The target is an AP endonuclease from Sphaerochaeta.

Target sequence: MVPFSANIEMLNDQEPFLERIGKAKCSGFDAIEFWSWENKDLVAIRELCEEFGLFVSSISGDGSDYSLCDDTQLKGYVDYARASFEAAKQVGSSIVVIHSNALSDGKVVDSYSDIPITRLYMNMVKTLLALAPYAEKAGITCVLEPLNRYIDHQGNLLHTLYDAAQVVEVVGSPNIALLYDLYHMQIESGNLCGNYDRFAAHVRHIHVADYPGRHEPGTGEIQYDQVASHILKQGYSGVFAFELSPSRTYEAAVRSIMNLRNTLL

Starting nanobody, numbered sequentially along the chain: EVQLVESGGGLVQAGGSLRLFCAASGFTVEDSDMAWLRQAPGKRREWVALIFDNDGTSYAKSVKDRFTISRDNAKNTVSLQMNSLKPEDTAIYFCAKISAFLGFSFDSWGQGTQVTVSS

Predicted structure:
């Protein structure tokens, strides 16, 4: 059965961080994930996950200091990502999430509007080629996430699964793969099942939220019982990670998430 | 003036090997991103291998593990070692200086060198 992961940066963000882990277990999740490993107690996170029988499905692999698409930052980016691999190993995650542009509080730090887009894409490939051997040695998969430009991440370079797949194909490493965020890709392109089918070989992680609002399944326009069922039928073997804010209460959001699980059984 | 001159093409039997060379002038290969492309009869030009100025390399799926791109900074050349050649590898091979991604926008192209692989 597909593991369900709680993104505890968003789903219950009003509670102290470590308390969210136990709450995710009590709510029926199989895993948790979070963003930055900096300023987090990785030992405590690991111990609580082991105590509750949870695994960490992903953490952030990059941050606010270095952009993947800026090759003047290549050394800094690779050094930071390698530190993220060590953090991932410490908490027991085999996946880190990476983006085309550095993000600070979810906002694009630099859009690089003065550099040709095609050069920026080549910069990503160049930096990922340098990073890939380290990811392979560490046993960590870097999942590249395209983001929506219209609502959450204005100025972000990589915004379609198609373009992200082209980058991954050129890099040609089994440890550089895709994150398919269904919320972001609904906003950018739709065709959620069709795009999964085209790029399934590269998809290793999936984020779930409904549009509009980035709330739990059932609050928006995405027919998740059909979309999630299709993705599983096509052989997806990763997690569904719920990166969303409750539309009302945490408990109501969890009910909707677990109702989705029941339809996939 | 940027110039690229390919050489080393020829006729080879399937399973054989061939090494292509690209002599560059007007720029420094060491500081450049370089590629090999090919064009089979009636087909679009497609990338085959690329090398970045940090020695990062990438290969098209159809040639991965059979072809090796390398450069000689002292001679200002790029080469393509082609092993285990197949009839499908028959094409004109071009050396190019990369300027941008996606379809690999290329500043300059050589004249090409013909590779023919007989069955």
């Amino acid at each position: 059965m597909v593991p369900f992961s709680a993104n505890i940066e968003m789903l219950n963000d009003q509670e102290p961080f470590l308390e969210r882990i136990g709450k995710a277990k009590c709510s029926g999740f199989d895993a948790i994930e979070f963003w930055s490993w900096e300023n987090k107690d990785l030992v405590a996170i690991r111990e609580l996950c082991e105590e509750f029988g949870l695994f960490v499905s992903s953490i952030s692999g990059d941050g606010s200091d270095y952009s993947l698409c800026d090759d003047t930052q290549l050394k800094g980016y690779v050094d930071y990502a390698r530190a993220s691999f060590e953090a991932a190993k410490q908490v027991g995650s085999s996946i880190v999430v990476i983006h085309s542009n550095a993000l600070s509080d979810g906002k694009v730090v630099d859009s690089y509007s003065d550099i040709p887009i095609t050069r920026l894409y080549m910069n990503m490939v160049k930096t990922l080629l340098a990073l890939a051997p380290y990811a392979e040695k560490a046993g960590i998969t870097c999942v590249l996430e395209p983001l929506n430009r219209y609502i959450d991440h204005q100025g972000n370079l990589l915004h379609t699964l198609y373009d992200a797949a082209q980058v991954v194909e050129v890099v040609g490493s089994p440890n550089i793969a895709l994150l398919y965020d269904l919320y972001h890709m609904q906003i950018e392109s739709g065709n959620l099942c069709g795009n999964y089918d085209r790029f399934a070989a590269h998809v290793r992680h999936i984020h779930v939220a409904d549009y509009p609002g980035r709330h739990e399944p059932g609050t928006g326009e995405i027919q998740y019982d059909q979309v999630a069922s299709h993705i599983l039928k096509q052989g997806y073997s990763g997690v569904f990670a719920f990166e969303l804010s409750p539309s009302r209460t945490y408990e109501a959001a969890v009910r909707s998430i677990m109702n989705l699980r029941n339809t996939l059984l | 003036e940027v110039q690229l001159v390919e050489s080393g093409g020829g006729l080879v039997q399937a399973g054989g090997s061939l090494r292509l060379f690209c002599a560059a002038s007007g720029f420094t290969v060491e500081d450049s991103d370089m590629a090999w492309l090919r064009q089979a009869p009636g087909k679009r030009r497609e990338w085959v291998a690329l090398i970045f100025d940090n020695d990062g390399t990438s290969y098209a799926k159809s040639v991965k593990d059979r072809f090796t791109i390398s450069r000689d900074n002292a001679k200002n050349t790029v080469s393509l070692q082609m092993n285990s050649l197949k009839p499908e590898d028959t094409a004109i091979y071009f050396c190019a200086k990369i300027s941008a991604f996606l379809g690999f926008s290329f500043d300059s192209w050589g004249q090409g060198t013909q590779v023919t692989v007989s069955s």

All structures and binding effects here are computed rather than measured, and may be mistaken.

## Step 1: S58T

S58T in CDR2 improves the modelled interface and gives the current lead. The starting nanobody cannot be placed reliably on the target, whereas T58 rests against target L129 and V170 and hydrogen-bonds to the V170 backbone. Threonine keeps serine's hydroxyl and adds a methyl group, which may help this particular sequence settle on the nonpolar patch.

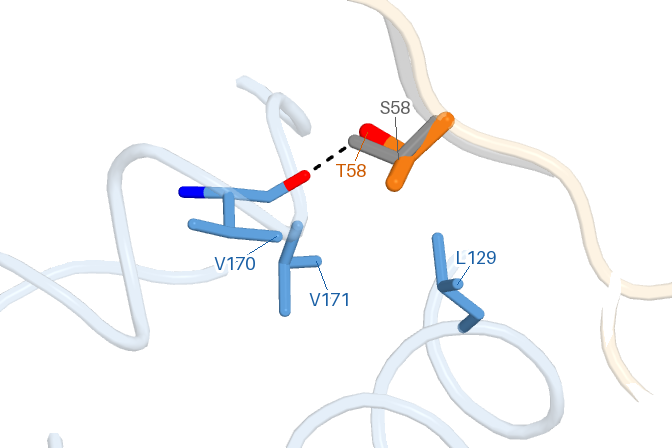
S58T is shown with the old side chain in gray, the new one in orange, and target L129, V170 and V171 in blue. These views use one predicted model apiece and draw its polar contacts as dashes; some don't hold up in repeat predictions, and the text doesn't count them.

## Step 2: F104L

With F104L in CDR3, predicted affinity is much lower. F104 lies against target M122, and the leucine variant has no dependable binding mode. In this background, the aromatic ring may be needed to hold the loop against the methionine.

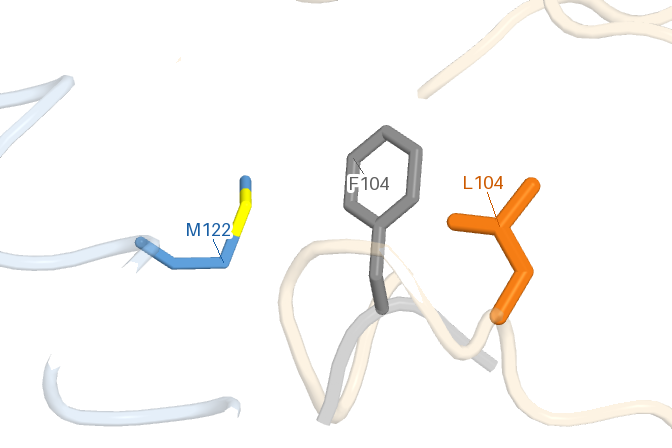
F104L is overlaid on the earlier pose beside target M122.

## Step 3: G56A+F104L

G56A+F104L is expected to help, and both substitutions enter the current lead. A56 presses against target L129, which glycine only grazed. The nanobody shifts, and L104 brushes target Q166 and V170 instead of meeting M122. Binder F101 gains contact with target Y121 and M122, and framework W47 with target V170. Binder A100 leaves target R119, and binder G103 loses its backbone hydrogen bond to target T118.

Since F104L alone is expected to hurt, alanine appears to compensate in this background, perhaps by favoring an arrangement in which F101 covers target M122.

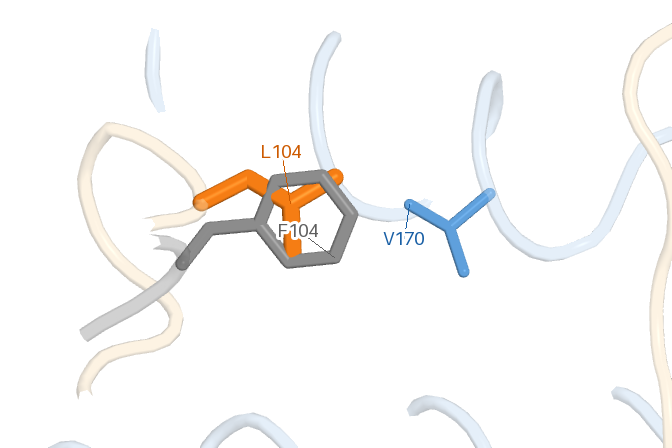
F104L appears near target V170, with the old binder overlaid on the new pose.

## Step 4: T58S+G103P

Predicted affinity is higher with T58S+G103P, which becomes the current lead. S58 preserves threonine's contacts, including the hydrogen bond. P103 gives up glycine's backbone hydrogen bond to target Q166 and makes no lasting contact itself, but neighboring L102 now leans on Q166. Proline may stiffen CDR3 in a useful shape, although the effects of the two substitutions cannot be separated.

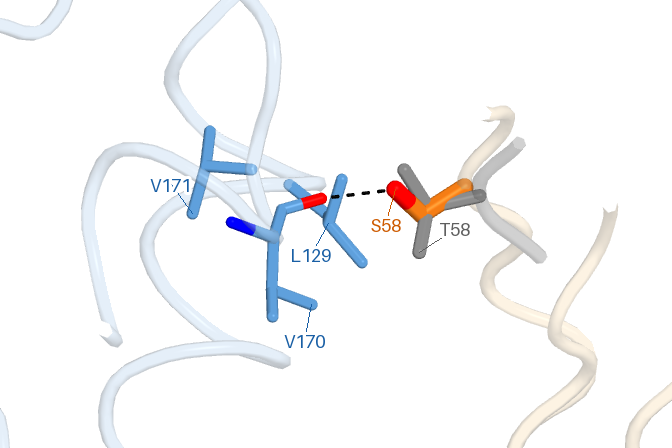
T58S is shown with target L129, V170 and V171.

## Step 5: S58T+P103D

The modelled interface deteriorates sharply with S58T+P103D, so neither is kept. Position 58 retains its contacts and position 103 still has no stable partner, while binder D33 loses touch with target M122. These changes hardly explain so large a loss. Because threonine was acceptable earlier, suspicion falls on D103, which adds charge and removes proline's restraint.

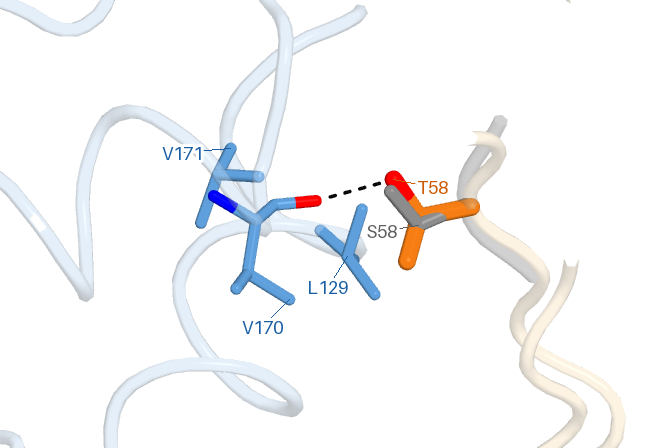
S58T is shown beside target L129, V170 and V171.

## Step 6: S58D+I98L

S58D+I98L is expected to hurt greatly and is discarded. In the current lead, S58 sits against target L129 and V170, and I98 in CDR3 against target M122. The variant cannot be positioned with confidence. Burying aspartate's charge on a nonpolar patch is probably costly, but leucine's different branching could also contribute.

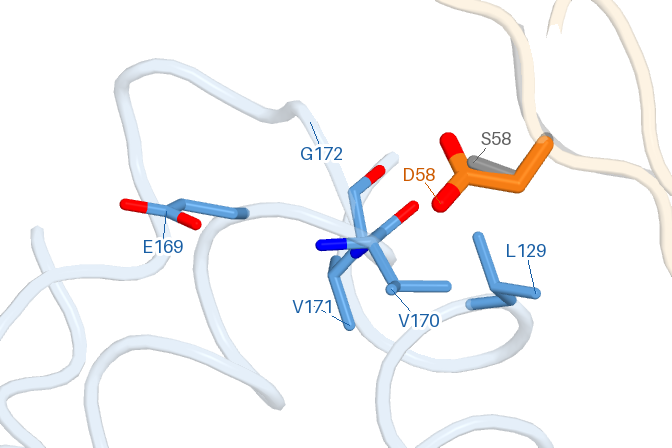
S58D is overlaid on the earlier pose among target L129, E169, V170, V171 and G172.

## Step 7: A56G

A56G leaves predicted affinity about the same, and the current lead keeps alanine. Glycine only skims target L129, and the contacts of binder W47 with target V170 and binder S58 with target L129 disappear. A new hydrogen bond from binder N54 to the backbone of target K126 may offset these losses. Alanine's apparent value in step 3 therefore seems to depend on the surrounding sequence.

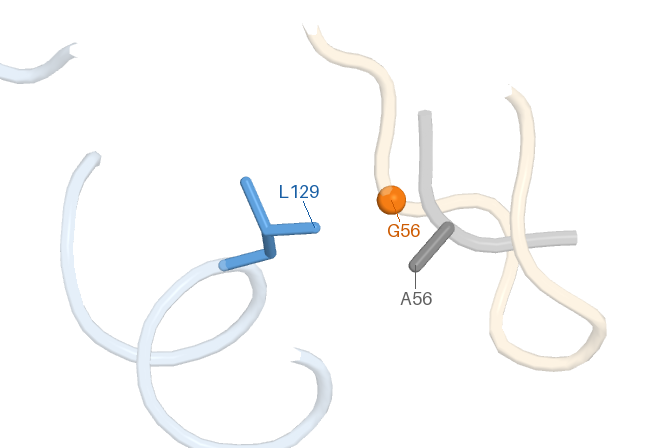
A56G is shown next to target L129.

## Step 8: I98W+L102I

With I98W+L102I, the modelled interface deteriorates badly, and the current lead stands. W98 still meets target M122. However, L102 lay against target Y121, D163 and Q166, whereas I102 merely grazes target T118. Binder F101 also loses target Y121 and Q166, and binder D33 loses target M122. Either tryptophan's bulk or isoleucine's branching near the backbone could displace the loop.

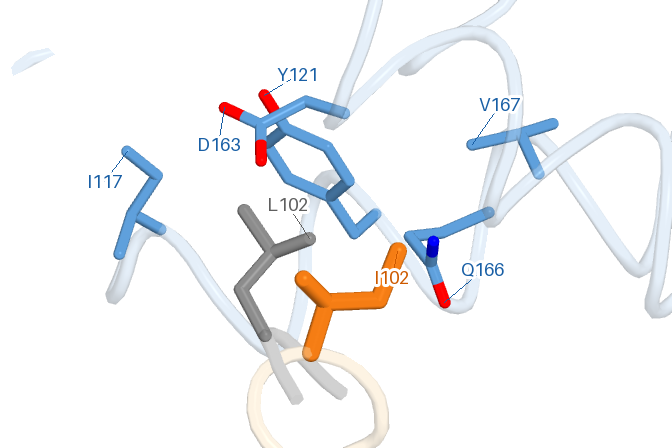
L102I is shown among target I117, Y121, D163, Q166 and V167.

## Step 9: S58Y+F101T

Predicted affinity is far lower for S58Y+F101T, which is set aside. In the current lead, F101 nestles among target Y121, M122, V125, Q166, V167 and V170, and its backbone hydrogen-bonds to target T118. The variant sits differently, with T101 just reaching target I117 and Y58 moving to target M122. Threonine is probably too small to replace the ring, and tyrosine may be too large for serine's site.

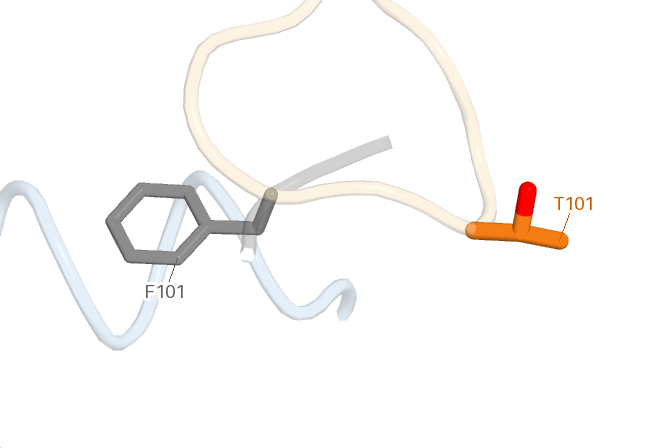
F101T is shown with the old binder overlaid on the new pose and no target residue close enough to draw.

## Step 10: N54D+L102R

N54D+L102R is expected to hurt severely and is not carried forward. N54 rested against target K126; D54 forms a salt bridge with it but also approaches the like-charged target D71. R102 loses leucine's contacts and only brushes target T118 and Y162.

As the nanobody shifts, its D53 trades a salt bridge with target K126 for one with R119, and the backbones of its S99 and A100 hydrogen-bond to target T118. Binder F52 and A56 lose target V125 and L129, respectively. The new polar contacts apparently fail to make up for the repulsion and lost packing.

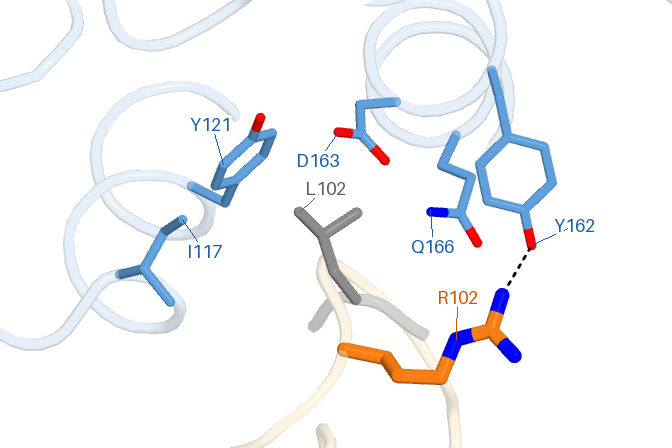
L102R is shown with target I117, Y121, Y162, D163 and Q166.

## Step 11: D33S+L102N

The modelled interface deteriorates greatly with D33S+L102N, leaving the current lead unchanged. No reliable complex emerges. Shortening D33 in CDR1 may remove its contact with target M122, while polar asparagine is probably a poor replacement for leucine against target Y121.

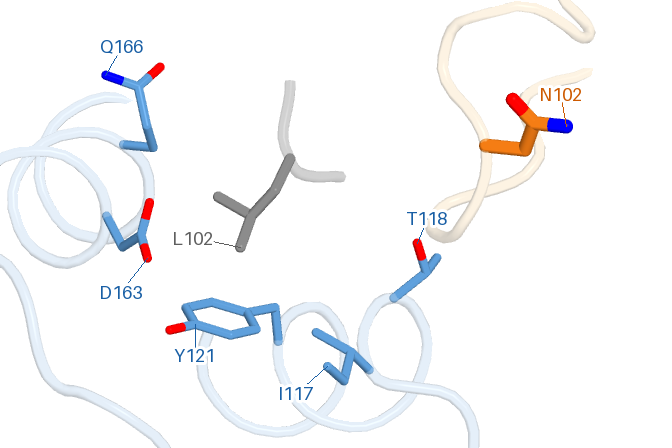
L102N is overlaid on the earlier pose near target I117, T118, Y121, D163 and Q166.

## Step 12: N54Q+S58I

N54Q+S58I gives much lower predicted affinity and is dropped. The variant's placement is uncertain. Glutamine lengthens the side chain that touched target K126, and isoleucine has no hydroxyl to offer the backbone of target V170. Either change could be responsible.

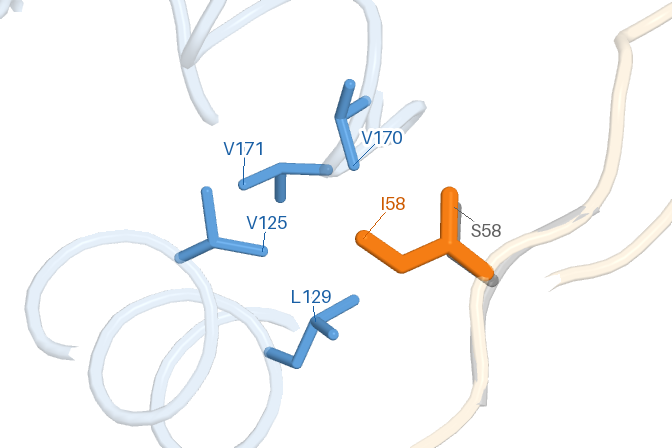
S58I is overlaid on the earlier pose beside target V125, L129, V170 and V171.

## Step 13: S58M

S58M is expected to hurt greatly, so serine stays. This substitution alone leaves the nanobody without a convincing binding mode. Methionine might seem suited to target L129 and V170, but it is longer than serine and cannot donate the hydrogen bond. Together with the tolerance of threonine, this suggests a site that needs a small hydroxyl-bearing side chain.

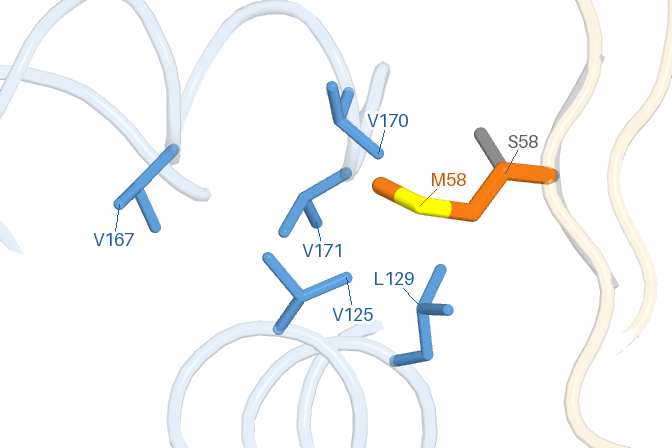
S58M is overlaid on the earlier pose among target V125, L129, V167, V170 and V171.

## Step 14: I98L+F101N

With I98L+F101N, predicted affinity is far lower, and the pair is rejected. The variant finds no well-defined position. Asparagine probably cannot fill the largely nonpolar pocket around binder F101, while leucine may fit target M122 differently from isoleucine. Neither substitution is tested alone.

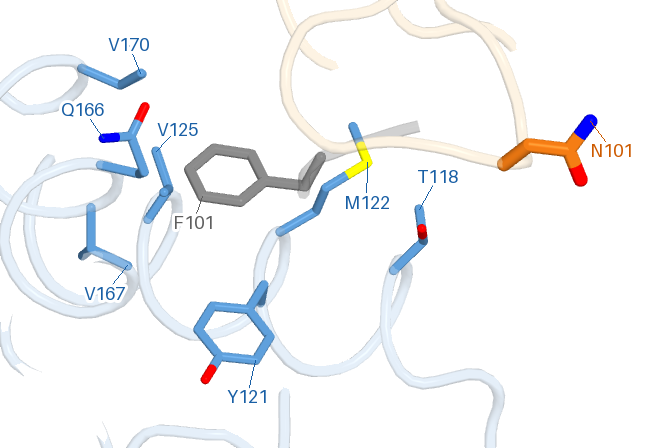
F101N is overlaid on the earlier pose amid target T118, Y121, M122, V125, Q166, V167 and V170.

## Step 15: D53R+A56G

The modelled interface deteriorates steeply with D53R+A56G, and neither is adopted. No trustworthy placement remains. Glycine removes the methyl group that met target L129, but alone it made little difference in step 7, which points to D53R. Arginine presumably replaces the salt bridge to target K126 with repulsion between positive charges.

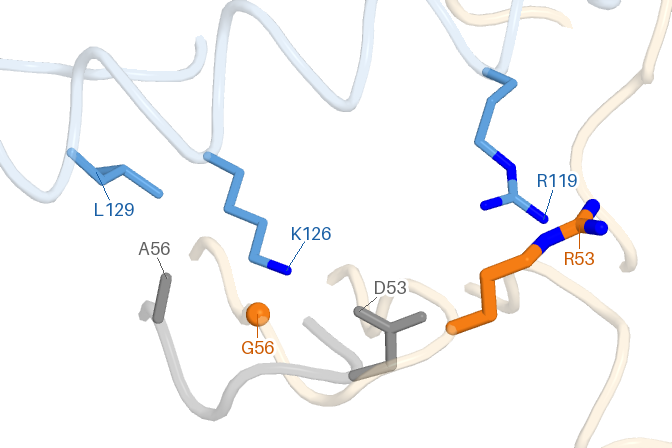
D53R+A56G is overlaid on the earlier pose near target R119, K126 and L129.

## What the predictions favor

The best design comes from step 4 and carries G56A+G103P+F104L, with position 58 back to serine. Its interface is modelled with confidence, and its predicted affinity is far higher than that of the starting nanobody.

Final sequence: EVQLVESGGGLVQAGGSLRLFCAASGFTVEDSDMAWLRQAPGKRREWVALIFDNDATSYAKSVKDRFTISRDNAKNTVSLQMNSLKPEDTAIYFCAKISAFLPLSFDSWGQGTQVTVSS

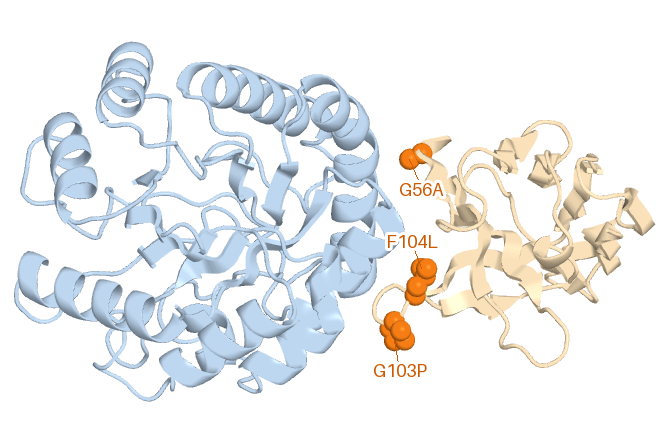
The final complex is shown with the target in pale blue, the binder in pale orange, and side chains that differ from the start as orange spheres.

The predictions favor a binder that covers the target's helical, mostly nonpolar surface around Y121, M122, V125, L129 and V170. In CDR3, this means an aromatic ring at 101, leucine at 102 and isoleucine at 98, although these preferences rest on paired substitutions. P103 and L104 have little direct contact and may act through loop shape.

In CDR2, F52 spreads across target M122, V125, K126 and L129. Position 53 favors an acid to pair with target K126, which neutral binder N54 also touches. Position 58 favors serine or threonine for the hydrogen bond to target V170, and position 56 accepts alanine or glycine in the final background. Binder D33 and W47 add contacts with target M122 and V170, respectively, and framework K64 hydrogen-bonds to the backbone of target G172.

The predictions argue against bulk or charge at binder position 58, positive charge at 53, small polar residues at 101, replacing leucine at 102, and probably aspartate at 103. They also disfavor gaining polar contacts at the expense of the central packing.